Mutating a nanobody against a Bacteroidales predicted transcriptional regulator

The target is a predicted transcriptional regulator from Bacteroidales, possibly just one domain of it.

Target sequence: MKKLTDKELQIMEVLWENGSLSTRDIIQHLPDTTSHFNTIATYIRRLEQHGMIKHQELSPRFYTYQAAVSREQYVSYINKESITRFFDGSYMDFISRLVKHHEVSVDELKELIRMVEEE

Starting nanobody, numbered sequentially along the chain: QLQLVESGGGLVQAGGSMRLSCAASGSIKYYPMGWHRQAPGKQRELVAAIANGDTYYDDSVKGRFTISRDNTKNTVYLQMNSLKVEDTAVYYCARIDYPGGKPDYWGQGTQVTVSS

In silico complex, binder last:
Amino acid sequence: MKKLTDKELQIMEVLWENGSLSTRDIIQHLPDTTSHFNTIATYIRRLEQHGMIKHQELSPRFYTYQAAVSREQYVSYINKESITRFFDGSYMDFISRLVKHHEVSVDELKELIRMVEEE
Amino acid sequence: QLQLVESGGGLVQAGGSMRLSCAASGSIKYYPMGWHRQAPGKQRELVAAIANGDTYYDDSVKGRFTISRDNTKNTVYLQMNSLKVEDTAVYYCARIDYPGGKPDYWGQGTQVTVSS
Repeated sequence: MKKLTDKELQIMEVLWENGSLSTRDIIQHLPDTTSHFNTIATYIRRLEQHGMIKHQELSPRFYTYQAAVSREQYVSYINKESITRFFDGSYMDFISRLVKHHEVSVDELKELIRMVEEE
Repeated sequence: QLQLVESGGGLVQAGGSMRLSCAASGSIKYYPMGWHRQAPGKQRELVAAIANGDTYYDDSVKGRFTISRDNTKNTVYLQMNSLKVEDTAVYYCARIDYPGGKPDYWGQGTQVTVSS
């Protein structure tokens, strides 16, 4: 898996929200992009080549696409990539920074520990 | 278990019109839907399909049939105009799912008979 460009992520978000869509359906859900049909079709082909989406053939002339990777799987990948790149692979360093910069309170962290211990 | 129930079939004169409905027991929003038909002694064939709003028609019905969906009512429609005797068949609504791109749920079918 690799980090998506902004356009690729826009396409994935459309698929995560809408399920199975044709190329025309995908284009109609994209934001204000005015990209040509062939440009969007090229992105779709590359996302499929990289295993991010898959197609189904309803007939020889009618294909739909859906995400092959869930939003949760992609978010997990991006989180791991960020921690590897910016925190030397240390989740402890990452969490410590969140607490030190007041993005997560100590009380919130204690509650998370309690939830894990009760499982 | 999703249930699909077709209605609207019956007897119609050639050149006439008929509208089929397919009511789903659950959400169909995220799935392509199809209408298939099976004439006596023939294999079931895809007649029309709809993804989100984009549609497909078999060449034998293009320009005469229109598939549509109303996701708030979990219903798919097939408007059939300029009917021909060759359109006589049992018509089945289907939900299409990803592994293989084949229907995973079928309705029981509704008979459409076109008389000359």

All structures and binding effects described here come from computational prediction, and none has been measured in a laboratory.

1. The first trial pairs Asn52Asp in CDR2 with Tyr98Glu in CDR3. Asn52 rests against target Leu21 and Asp25, while Tyr98 hydrogen-bonds to target Ser20 and contacts Lys54, Gln56 and Gln66. Predicted binding improves, and this variant becomes the baseline. Asp52 keeps the old contacts and adds a hydrogen bond to target His29, despite sitting near the like-charged Asp25. Glu98 only grazes target Gln56. Since they arrive together, neither mutation can take the credit.

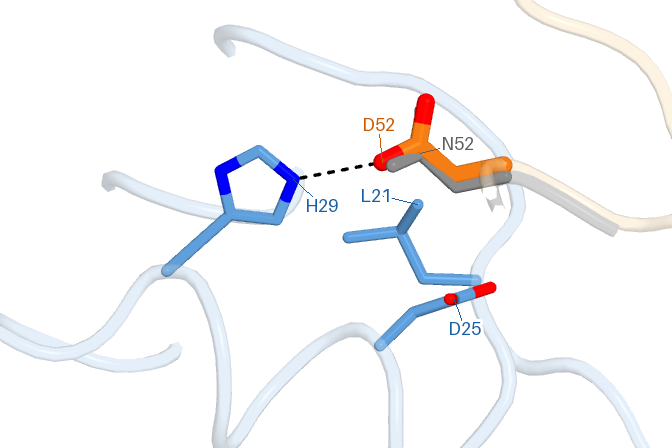
Asn52Asp, with the old side chain in gray, the new one in orange, and target Leu21, Asp25 and His29 in blue. Here and below, any dashes link polar atoms that lie close in one sampled model; a bond that most other predictions lack is treated as absent in the text.

2. Next come Tyr56Thr in CDR2 and Pro99Asn in CDR3. Tyr56 lies against target Ser59 and Phe62, and Pro99 brushes target Gln56. The pair is expected to weaken binding greatly, so the baseline stands. The variant cannot be placed reliably, leaving its contacts unknown. Losing either the aromatic packing or proline's restraint on the loop could be responsible.

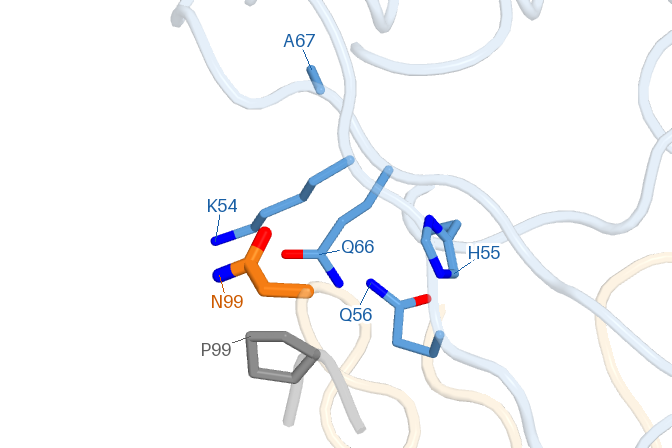
Pro99Asn overlaid on the earlier design's pose, near target Lys54, His55, Gln56 and Gln66.

3. Tyr30Gly removes a CDR1 ring that leans on target loop residues Asn18 and Gly19. The variant shows a large loss of predicted affinity and is set aside. The main-chain hydrogen bond with target Ser20 survives, but the packing disappears. In this background, that loss and glycine's extra flexibility may leave the loop poorly supported.

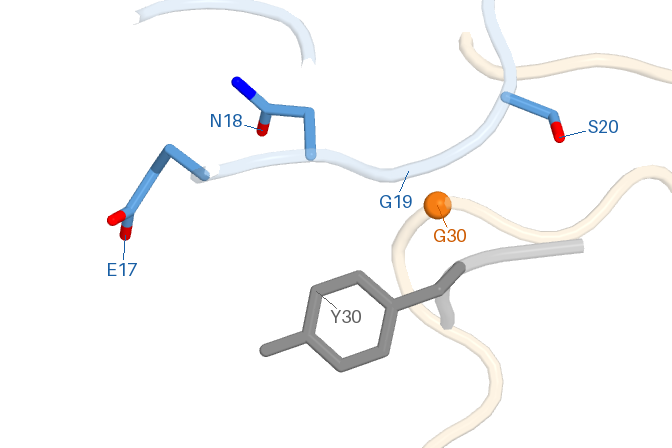
Tyr30Gly beside target Glu17, Asn18, Gly19 and Ser20.

4. Tyr56Glu with Pro99Asn again replaces the ring on target Ser59 and Phe62 and the proline near target Gln56. Placed in the baseline, the pair shifts modelled binding sharply for the worse and is dropped. No dependable binding pose emerges. A carboxylate is probably a poor partner for Phe62, but trial 2 shares Pro99Asn, which could explain both results.

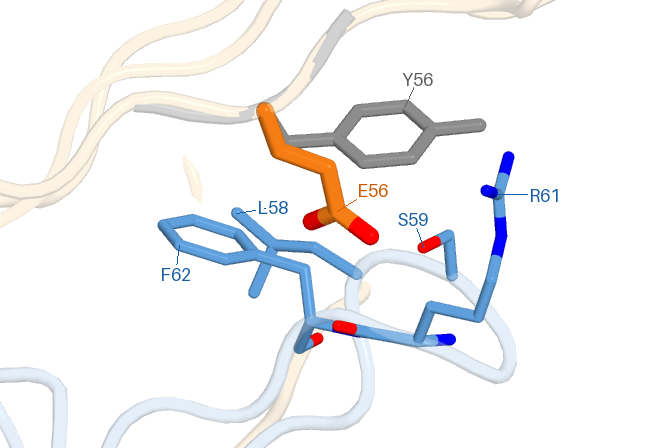
Tyr56Glu overlaid on the earlier design's pose, near target Leu58, Ser59, Arg61 and Phe62.

5. Tyr56Phe takes the hydroxyl off that same ring, while Gly101Leu enlarges a CDR3 residue that skims target Gln56, Glu57 and Leu58. Computed binding worsens greatly, and neither mutation is kept. The pose is again uncertain. Leucine may crowd the target strand or distort the loop, though a role for the hydroxyl cannot be excluded.

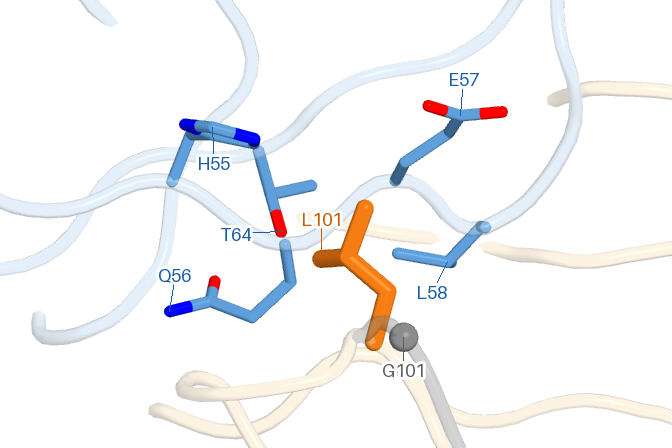
Gly101Leu overlaid on the earlier design's pose, near target Gln56, Glu57 and Leu58.

6. Tyr30Gly returns alongside Gly53Thr in CDR2. Tyr30 contacts target Asn18 and Gly19, and the Gly53 backbone hydrogen-bonds to target Asp25. The combination is expected to improve binding and becomes the baseline. Gly30 retains its backbone bond with target Ser20, while Thr53 adds side-chain hydrogen bonds to Asp25 and Gln28 on the target helix. Comparison with trial 3 points to Gly53Thr as the helpful change. The new bonds may contribute, but simply replacing a flexible glycine could also steady CDR2.

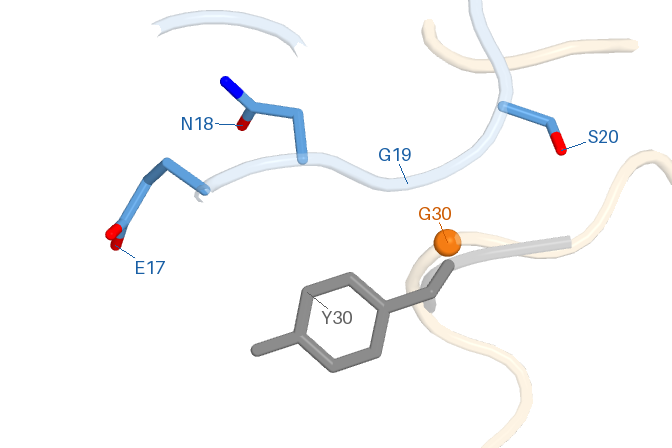
Tyr30Gly with target Glu17, Asn18, Gly19 and Ser20.

7. Asp52Pro replaces a residue that touches target Leu21 and hydrogen-bonds to Asp25 through its backbone and His29 through its side chain. The result is a large predicted affinity loss, so Asp52 stays. Proline still contacts Leu21 and Asp25 but makes neither hydrogen bond. Its lack of a backbone NH to offer Asp25 is a likely cause.

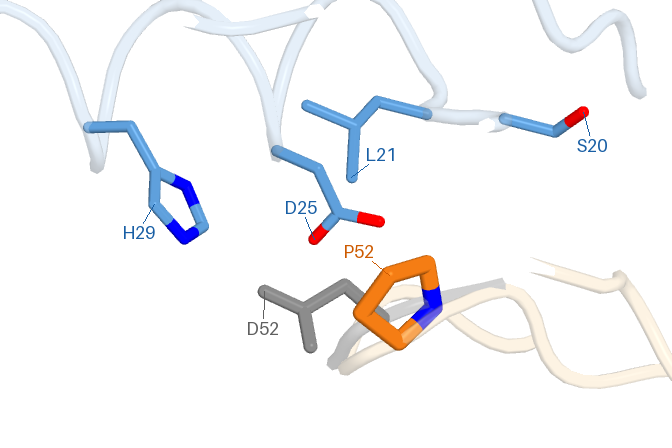
Asp52Pro among target Ser20, Leu21, Asp25 and His29.

8. Asp52Gly removes the same side chain from beside target Leu21, Asp25 and His29. In the baseline, it shifts predicted binding steeply downward and is discarded. Gly52 makes only glancing contacts. Elsewhere, binder Pro32 loses target Thr64, binder Thr53 loses target Gln28, and binder Asp54 trades packing against target Arg24 for a salt bridge. This spread suggests that residue 52 helps seat the surrounding interface.

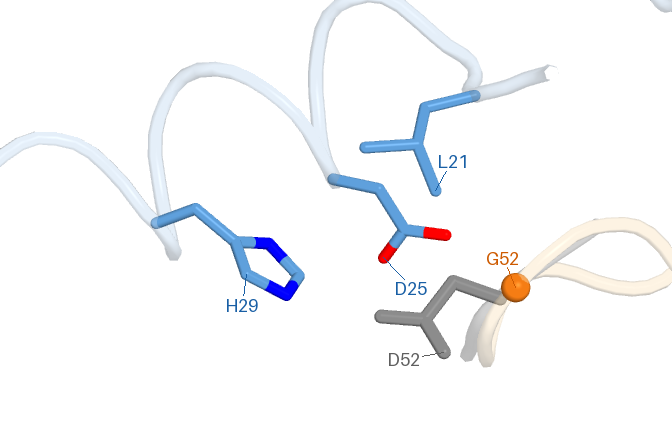
Asp52Gly with target Leu21, Asp25 and His29.

9. Ala51Ser is combined with Gly101Gln. Ala51, in CDR2, lightly touches target Ser20, Ser22, Asp25, Phe62 and Thr64, while Gly101 skims target Gln56 and Glu57. Modelled binding worsens, leaving the baseline unchanged. Ser51 contacts target Leu21 and hydrogen-bonds to Asp25, whereas Gln101 finds no consistent partner. Burying a hydroxyl or losing glycine's backbone freedom may outweigh the new bond.

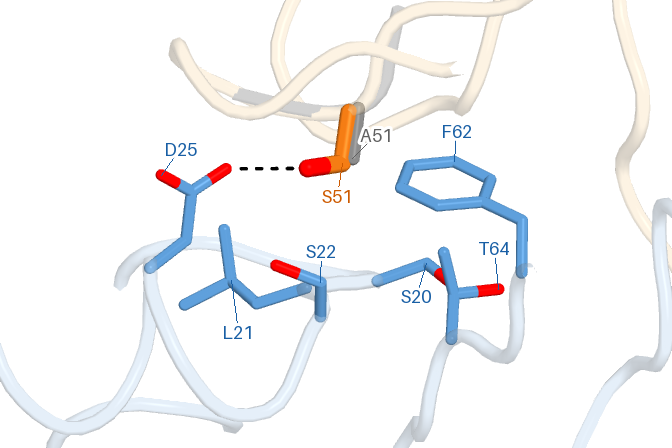
Ala51Ser among target Ser20, Leu21, Ser22, Asp25, Phe62 and Thr64.

10. Asp54Glu lengthens a CDR2 acid that sits against target Ser22, Arg24 and Phe62, hydrogen-bonding to Ser22 and, through its backbone, to Asp25. The mutation is expected to weaken binding and is not kept. Glu54 preserves all of this and adds a salt bridge with Arg24, so the contacts do not explain the loss. The longer side chain may cost more to hold in place.

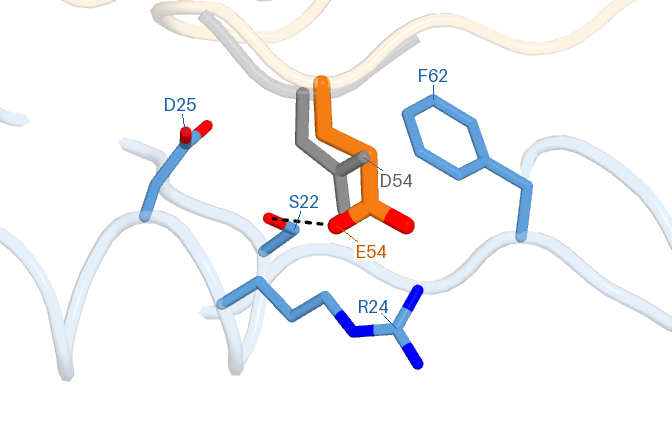
Asp54Glu with target Ser22, Arg24, Asp25 and Phe62.

11. Ile96Trp enlarges the CDR3 residue resting on target Leu58. This variant gains predicted affinity and becomes the baseline. Trp96 still lies on Leu58, now joined by binder Pro32. The backbone of binder Asp97 also bonds to target Gln66, and binder Pro99 meets target Lys54. The broad indole probably covers the leucine better and helps settle CDR3 along the target's strands.

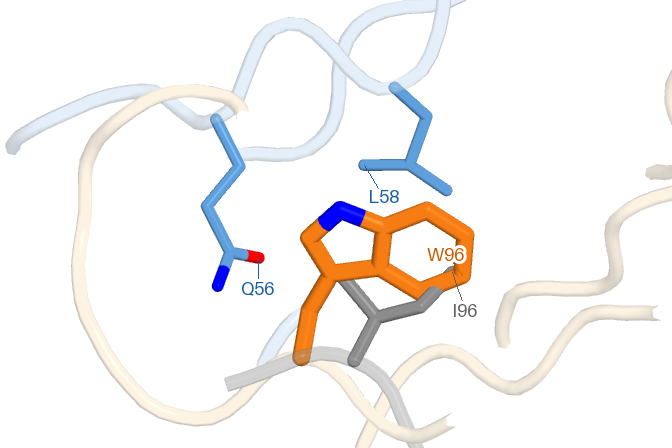
Ile96Trp beside target Gln56 and Leu58.

12. Pro32Gly in CDR1 comes with Asp54Ser. Pro32 contacts target Ser20, Leu58 and Thr64, and Asp54 contacts target Ser22, Arg24, Asp25 and Phe62. Introduced into the baseline, they shift computed binding in a strongly unfavorable direction and are dropped. Gly32 exchanges its packing for a backbone bond to target Gln56, and binder Ala49 now reaches Leu58. Ser54 bonds to Asp25 and the Ser22 backbone and keeps Phe62, but loses Arg24. Reduced packing at either site could be responsible.

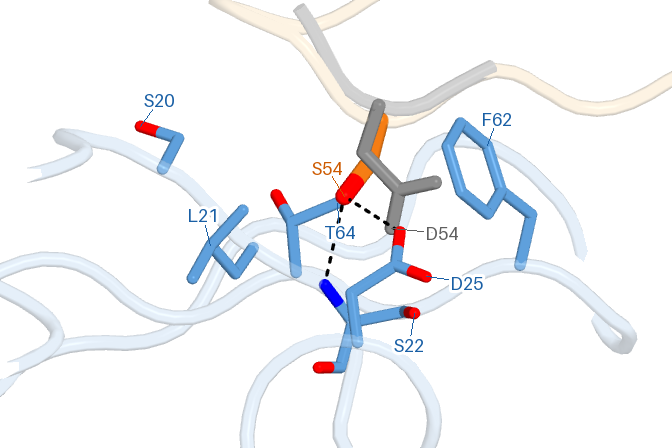
Asp54Ser, with the old binder overlaid on the new pose, near target Ser22, Asp25 and Phe62.

13. Thr55His in CDR2 is paired with Asp97Glu in CDR3. Thr55 grazes target Phe62, and the Asp97 backbone bonds to target Gln66. Predicted binding roughly holds, and the baseline is retained. His55 remains peripheral, while Glu97 makes backbone bonds to both Gln56 and Gln66 of the target. Neither side chain appears to do much at the interface.

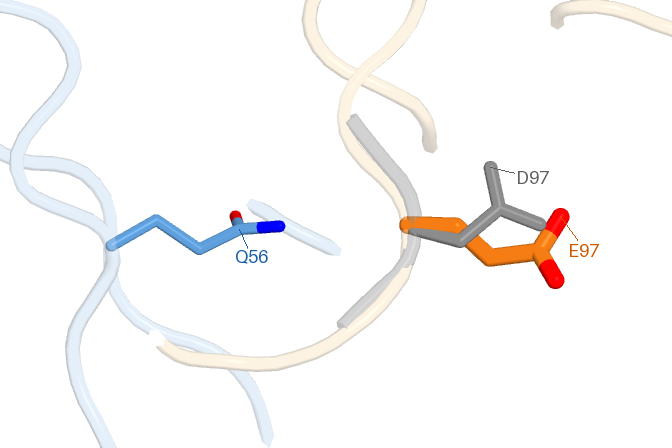
Asp97Glu near target Gln56.

14. Asp52Asn restores the original residue where aspartate touches target Leu21, Asp25 and His29. It is expected to leave binding about as is, so Asp52 remains. Asn52 keeps the packing and the backbone bond to Asp25, shedding both the His29 bond and the charge repulsion. Those effects may cancel, which cautions against crediting His29 for the gain in trial 1.

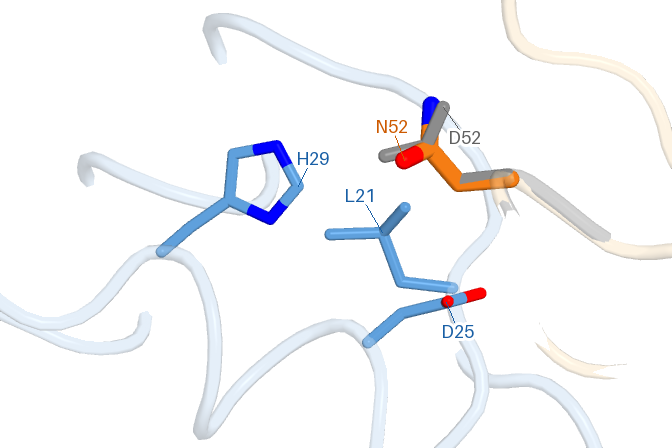
Asp52Asn with target Leu21, Asp25 and His29.

15. Gly100His alters a CDR3 residue whose backbone pairs with those of target His55 and Glu57. The variant is near parity in predicted affinity and is not adopted. His100 merely brushes target Gln56, and binder Pro32 loses target Leu58, but binder Gly101 gains a backbone bond to Gln56. The loop may compensate by rearranging.

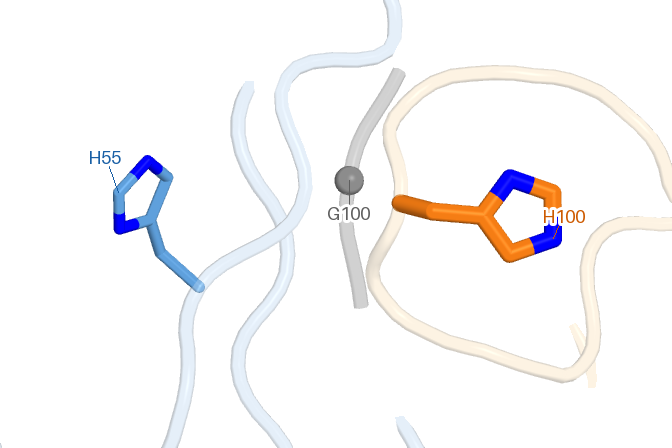
Gly100His near target His55.

16. Thr53Arg replaces the side chain that hydrogen-bonds to target Asp25 and Gln28. Placed in the baseline, it leaves modelled binding about where it was, and Thr53 stays. Arg53 keeps only the backbone bond to Asp25. Threonine's own bonds therefore seem dispensable, perhaps because either residue restrains the loop more than glycine does.

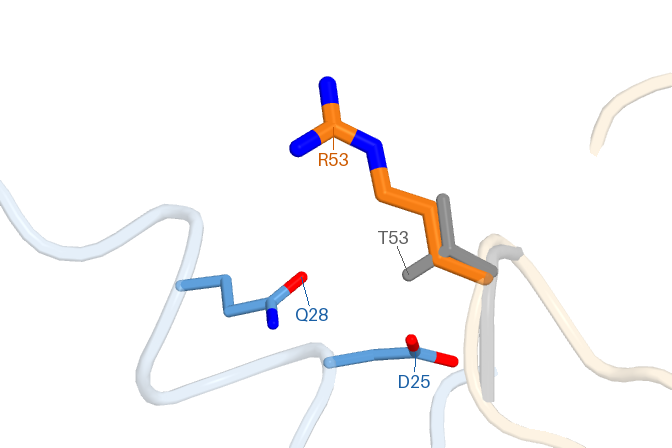
Thr53Arg with target Asp25 and Gln28.

The best design is the baseline from trial 11, carrying Tyr30Gly, Asn52Asp, Gly53Thr, Ile96Trp and Tyr98Glu. It is predicted to bind far better than the starting nanobody, with a confidently modelled interface.

Final sequence: QLQLVESGGGLVQAGGSMRLSCAASGSIKGYPMGWHRQAPGKQRELVAAIADTDTYYDDSVKGRFTISRDNTKNTVYLQMNSLKVEDTAVYYCARWDEPGGKPDYWGQGTQVTVSS

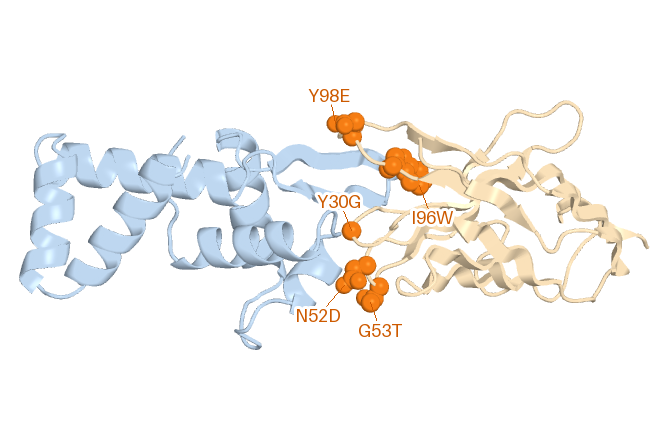
The final complex, with the target in pale blue, the binder in pale orange and side chains that differ from the start as orange spheres.

The predictions favor a CDR2 that presents backbone hydrogen bonds from positions 52 to 54 to target Asp25. That works with Asp or Asn at 52, Thr or Arg at 53, and Asp in preference to Glu at 54. Binder Ala49 and Tyr56 cover target Phe62, and framework Asp59 forms a salt bridge with target Arg61, although none of these is tested alone.

On the target's strands, the predictions favor a large aromatic, Trp, at binder position 96, sharing target Leu58 with binder Pro32. The neighboring CDR3 residues make mostly backbone contacts, and positions 97 and 100 tolerate the substitutions tried.

The clearest things to avoid in the binder are Pro or Gly at 52, and Gly at 30 while 53 is also Gly. Keeping Pro32, Ala51, Tyr56, Pro99 and Gly101 is prudent too, since every variant that changes them loses predicted affinity, though always with a second mutation present.